Client: The target is the PTS system fructose-specific EIIABC component from Spirochaetota.

Target sequence: MNESGTIIGMVRSGGVYYHITGATAEEVFTDAVSRISLPAGVSPDALLTGLMERERLMSTSIGYGVALPHPRVPLVSGTENERIYVCYLDRGVNFDAMDGMPVHVLFLILSSGSESHLGILSGLSYLLQQQPFRDALRSKPDTDELTAIMENHLQGENKQ

Starting minibinder: MTDFEELAAKFRELREIVRRMPGSDESFEEIDLALMRFGYRFRRKALERARRRAASGLGPPAAQ

A model of the two together, with the target as the first chain:
Amino acid sequence: MNESGTIIGMVRSGGVYYHITGATAEEVFTDAVSRISLPAGVSPDALLTGLMERERLMSTSIGYGVALPHPRVPLVSGTENERIYVCYLDRGVNFDAMDGMPVHVLFLILSSGSESHLGILSGLSYLLQQQPFRDALRSKPDTDELTAIMENHLQGENKQ
Amino acid sequence: MTDFEELAAKFRELREIVRRMPGSDESFEEIDLALMRFGYRFRRKALERARRRAASGLGPPAAQ
């Protein structure tokens, strides 16, 4: 069982959210922050500010219609408070992606420190560079479906 | 894909280094941006290969 402390566990804890609205990244973050289930002690205003500050430094889009927004500094302590919130947008939104594609899906990340942050970004990048995984996202899988899909596509990395 | 396997190996090496660094959390932003810039370069190479295969001059300039 590799369910604890993994990006799969973080998606299970964060959940999937549909119909996120907004015409800009800031509007999208405002809506997402209002809907997601925040860990105790995380201010929605601090999260929105951190997300915008980070996005302004360098777009968190990785292409393929996907962005990995996260606050500029950690807002949670301890790995048990780390979350990944998967947010499906109603419309494509410009995040200044390198490939020019509008973003349709967010993997919004609350990491607790540098080492775990690298692990989360590494794991998500590994998944999202696989075309079959990206294709599966087009059906907007729910939390249970998505975590099962993620497990199938992470088996190669886990054996290293 | 060998490029993806090499990238994953480099990320694992970086994580191990960061795990051993005293005070690595004080460098959170710097580490985050380094990783995101590294992924950006791999994306850019893939995009340029796709443009060459299309043999088209119609694409817009790279955004960043």

Consultant: All structures here are computed, so every effect on binding is a prediction rather than a measurement.

Client: What do F4R, Y40R and F42L do to the binder?

Consultant: Together they are expected to enhance affinity, making this mutant the current lead. Arg4 loses Phe4's contact with target Gln129, Arg40 lies against target Met58 and Met98 as the tyrosine did, and position 42 has no lasting contact either way. These contacts don't explain the gain.

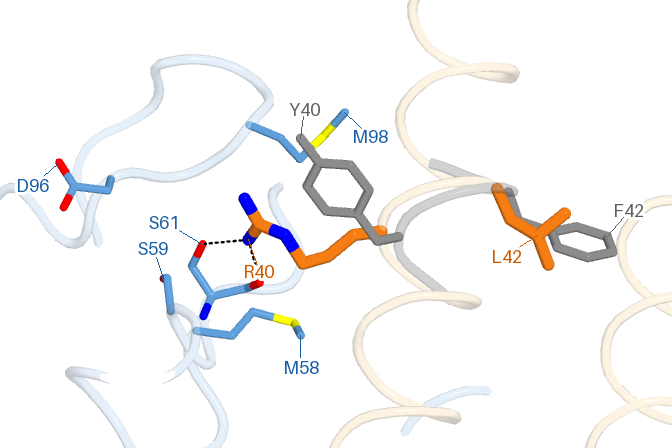
Y40R and F42L, with old side chains gray, new ones orange, and target residues, including Met58 and Met98, blue. Each close-up shows one of several predicted models, with close polar atoms joined by dashes; the discussion ignores those that don't recur across predictions.

Client: What about adding D25W, D32Y and L47Y?

Consultant: That mutant is expected to be a far weaker binder, and it cannot be placed reliably on the target. In the current lead, Asp25 touches target Val73, Leu47 touches target Asp99, and Asp32 forms a salt bridge with target Arg54 and hydrogen bonds with target His70 and His117. Bulky rings may fit poorly at any of these positions.

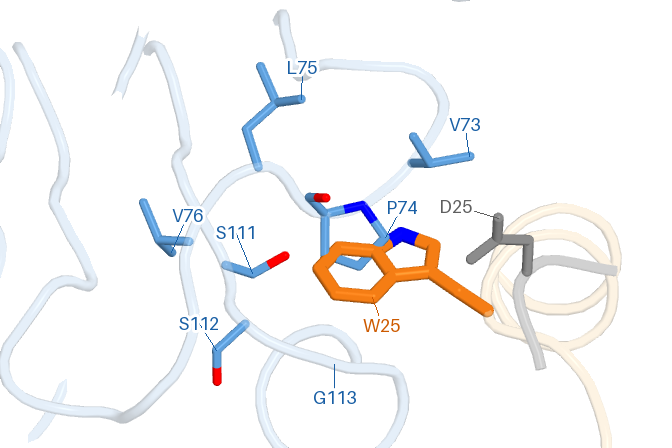
D25W laid onto the current lead's pose, near target Val73 and Pro74.

Client: And A8R, M36Y and R37E?

Consultant: They are expected to reduce affinity sharply, leaving the binding position uncertain. Binder Ala8 has no steady partner, while Met36 rests on target Thr60 and Arg37 on target Met58. A rigid ring or a reversed charge could disturb this stretch of the binder's second helix.

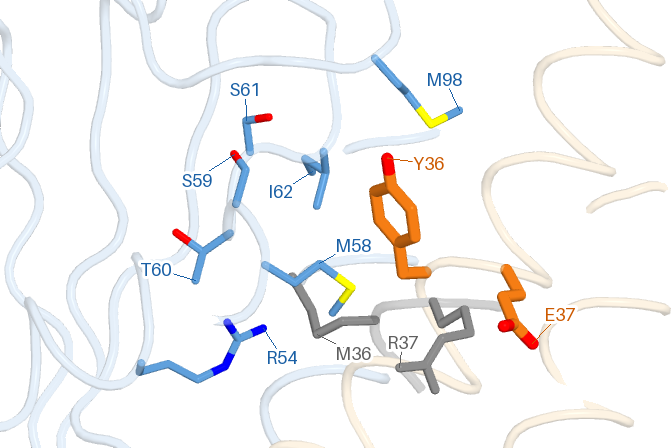
M36Y and R37E, with target Met58 and Thr60.

Client: How does D32S fare alone?

Consultant: A much weaker binder is expected, with no dependable placement. Serine is shorter than aspartate and uncharged, so it probably cannot maintain the network with target Arg54, His70 and His117.

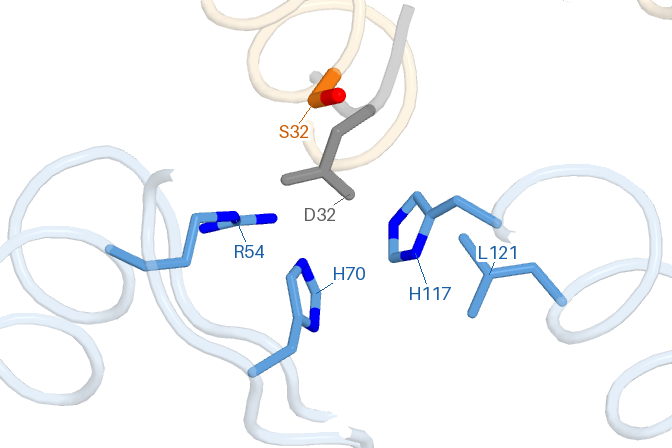
D32S laid onto the current lead's pose, with target Arg54, His70 and His117.

Client: What about L14I, D32T and L33N?

Consultant: This combination is expected to reduce affinity greatly, and its new contacts are unclear. Binder Leu14 normally meets target Leu118, and Leu33 covers target Leu57 and Met58. Polar asparagine may suit that greasy patch poorly, though losing the carboxylate at 32 could be enough.

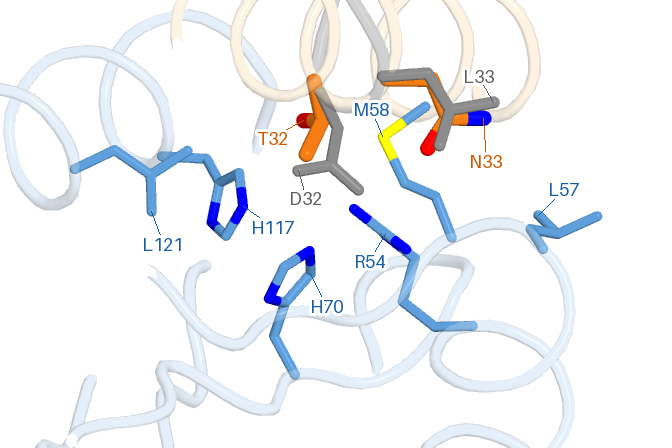
D32T and L33N, with target Arg54, Leu57 and Met58.

Client: What does F28A do?

Consultant: It is expected to make a far weaker binder, with no clear docking arrangement. The binder's Phe28 ring nestles among target Arg72, Val73, Pro74, Gly113 and His117. Alanine's methyl group presumably leaves most of that space empty.

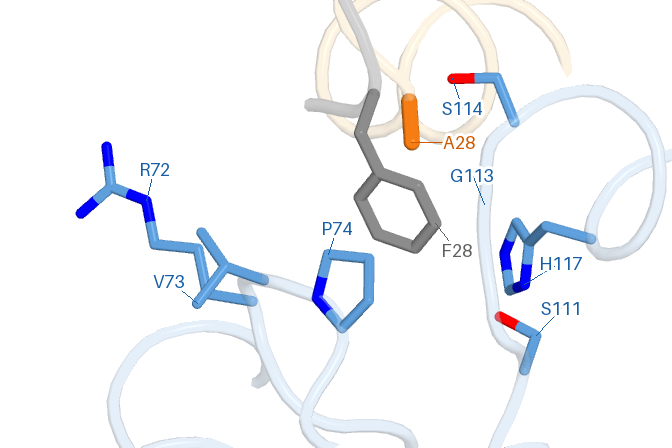
F28A, with target Arg72, Pro74 and His117.

Client: And S27T, F28N and R43F together?

Consultant: They are expected to reduce affinity steeply, and the modelled complex is unreliable. In the current lead, Ser27 only grazes target Ser114, whereas Arg43 lies along target Tyr64 and Met98 and pairs with target Asp99. This mutant gives up both that charge pair and the ring at 28, so the blame can't be divided.

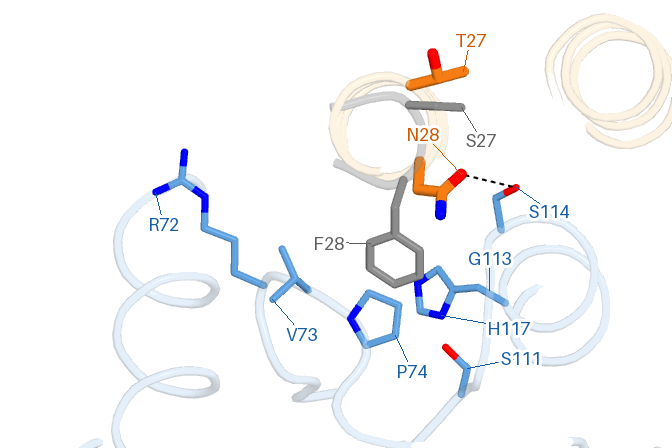
F28N and S27T, with target Pro74, Ser114 and His117.

Client: How about D32M?

Consultant: The mutant is expected to be a much weaker binder, without a settled position. Methionine has ample reach but cannot reproduce aspartate's salt bridge to target Arg54, and it is a poor partner for hydrogen bonds from the histidines. Alongside serine, this suggests the site needs the carboxylate itself.

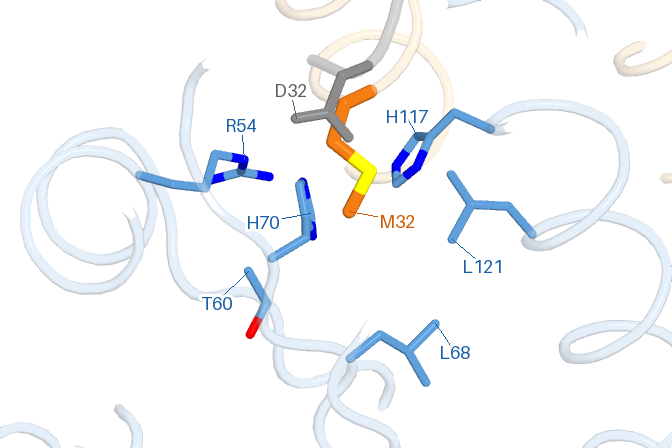
D32M, with target Arg54, His70 and His117.

Client: What happens with F28Y, E29D and L35V?

Consultant: Affinity is expected to stay about the same, so the current lead stands. Binder Tyr28 fills the same pocket and adds hydrogen bonds to target Ser111 and the backbone of target Arg72 and Gly113. Asp29 keeps the salt bridge to target Arg72, while Val35 loses target Leu121 and only brushes target Leu118. Gains and losses may cancel, or each replacement may matter little.

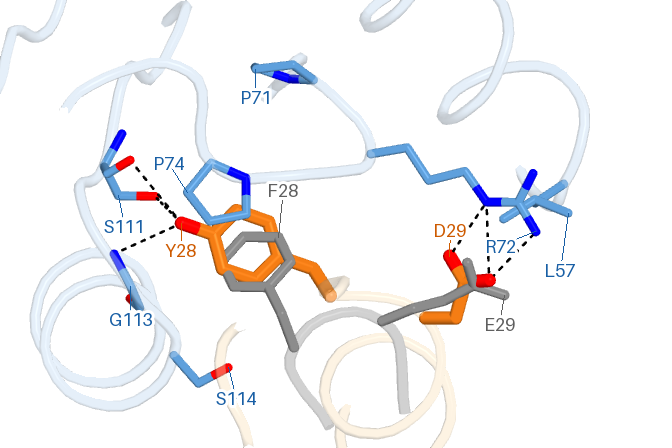
F28Y and E29D, with target Arg72, Ser111 and Gly113.

Client: And D25L?

Consultant: It is expected to reduce affinity severely, leaving no trustworthy bound structure. Binder Asp25 merely rests against target Val73, which doesn't explain so large a loss. Aspartate often stabilizes the start of a helix, and it may do that for the second helix here.

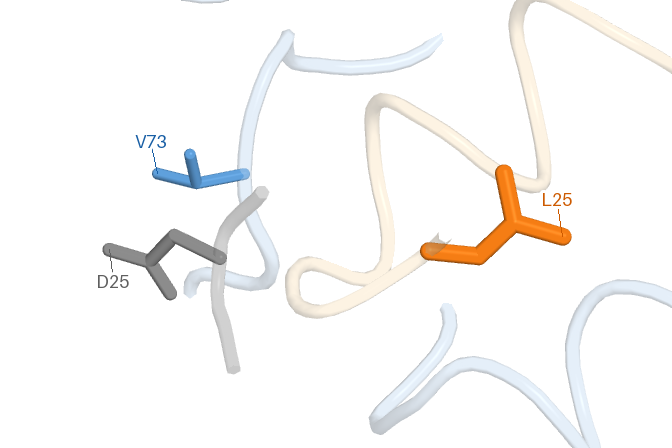
D25L laid onto the current lead's pose, beside target Val73.

Client: What about F28N by itself?

Consultant: A far weaker binder is expected, and its placement is unresolved. Small, polar asparagine probably cannot replace the ring's broad contact with target Pro74, His117 and their neighbors.

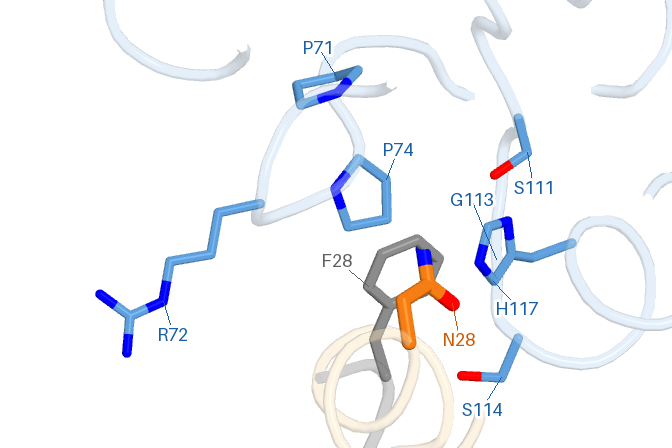
F28N, with target Arg72, Pro74 and His117.

Client: How do R15F, F28I and L33N do?

Consultant: They are expected to reduce affinity greatly, with no reliable new contacts to inspect. The mutant removes binder Arg15's salt bridge to target Glu3 and the leucine facing target Leu57 and Met58. Isoleucine keeps position 28 hydrophobic but lacks a flat ring, which may contribute.

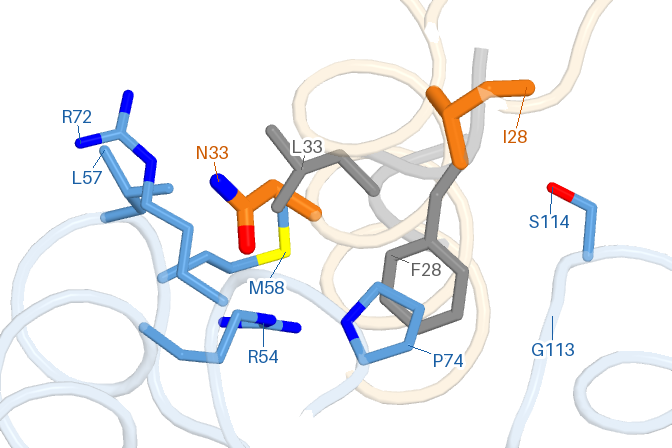
F28I and L33N laid onto the current lead's pose, with target Leu57, Met58 and Pro74.

Client: And R15I, I31Y and D32T?

Consultant: This mutant is expected to be a much weaker binder, of uncertain orientation. It loses the charges that pair with target Glu3 and Arg54, and tyrosine may crowd target Leu118, where binder Ile31 sits. Given the single replacements at 32, losing aspartate alone could account for it.

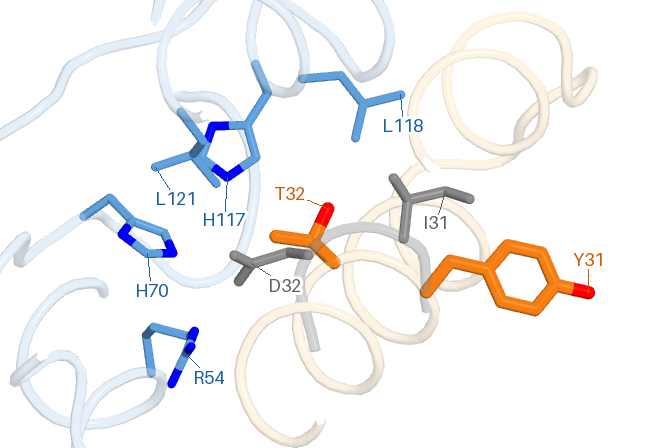
I31Y and D32T laid onto the current lead's pose, with target Arg54, His117 and Leu118.

Client: What does G39L do?

Consultant: It is expected to enhance affinity greatly, and this mutant becomes the current lead. Gly39, in the binder's second helix, has no steady target contact, but leucine reaches target Ile62 and Ser125. Binder Leu7 also gains contact with target Ser122 and Ser125. Leucine probably fills a gap at the interface, and it favors a helix more than glycine does.

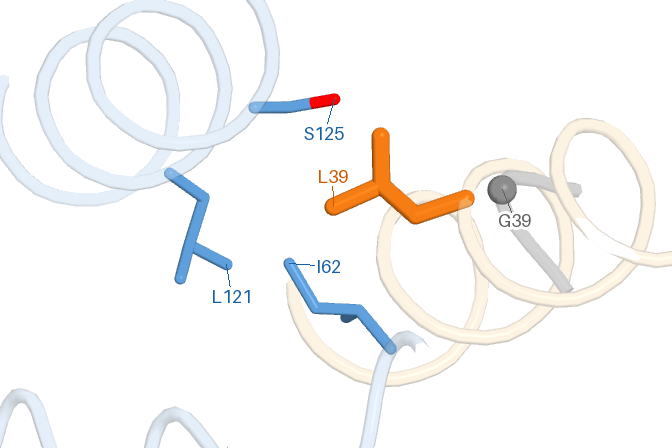
G39L, with target Ile62, Leu121 and Ser125.

Client: What if V18Q is added to that?

Consultant: No real change in affinity is expected, so it isn't kept. Glutamine retains valine's contacts with target Ser114 and Glu115 and reaches target Leu118. Meanwhile, target Glu115 loses its contact with binder Arg15 and its salt bridge with binder Arg19, perhaps offsetting that gain.

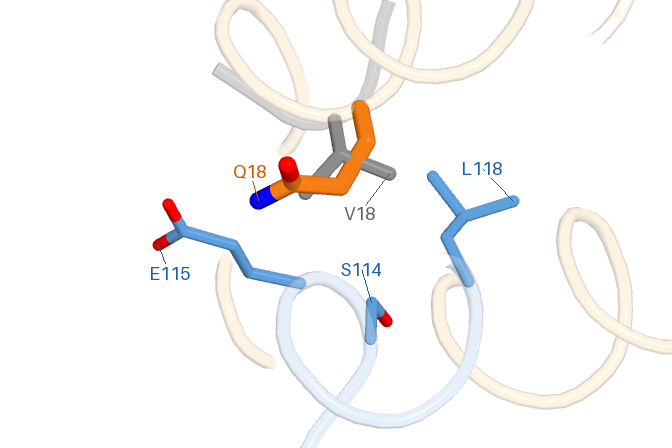
V18Q, with target Ser114, Glu115 and Leu118.

Client: And R4E, G59P and A63N?

Consultant: The mutant is expected to be a far weaker binder than the current lead. Glu4 still meets target Tyr126 and adds target Gln129. In the binder's tail, position 59 still lacks a steady partner, and Asn63 just skims target Gln131. Binder Leu7 loses target Ser122 and Tyr126, but hydrogen bonds appear elsewhere, so the contacts don't clearly explain the drop.

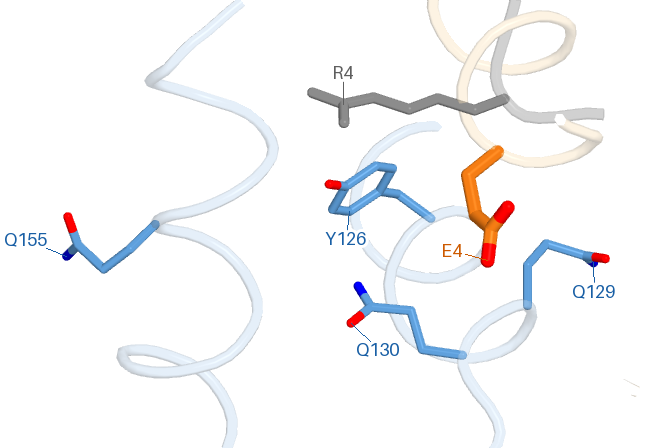
R4E, with target Tyr126 and Gln129.

Client: Which design ranks highest overall?

Consultant: The one carrying F4R, G39L, Y40R and F42L, which is expected to be a far stronger binder than the start.

Its sequence: MTDREELAAKFRELREIVRRMPGSDESFEEIDLALMRFLRRLRRKALERARRRAASGLGPPAAQ

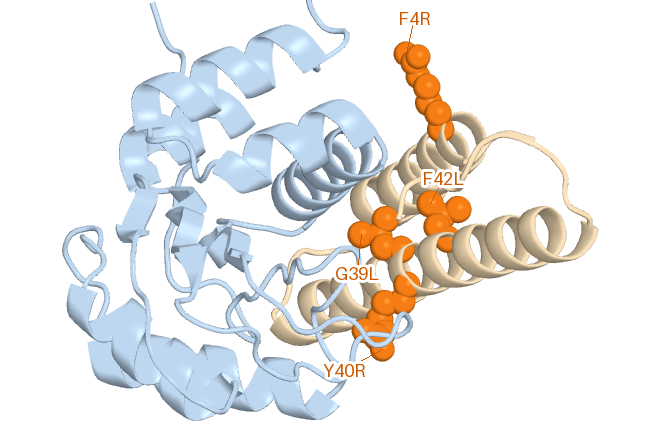
The whole final complex, with the target pale blue, the binder pale orange, and side chains that differ from the start as orange spheres.

Client: So what does this target want from a binder?

Consultant: The predictions favor aspartate at 32, facing target Arg54, His70 and His117; an aromatic ring at 28, beside target Pro74; and leucine at 39, against target Ile62 and Ser125. Single replacements support each, and also support keeping Asp25. Tyrosine at 28 and glutamine at 18 appear tolerated.

With less direct support, they favor hydrophobic binder residues at 14, 31, 33, 35 and 36, covering target Leu57, Met58, Leu118 and Leu121. Around these, binder Arg19, Glu29 and Arg43 pair with target Glu115, Arg72 and Asp99, respectively, and in the final design Arg40 forms hydrogen bonds with target Ser59, Ser61 and Asp96.

They argue against uncharged residues at 32, nonaromatic ones at 28, bulky hydrophobic ones at 25, and leaving glycine at 39.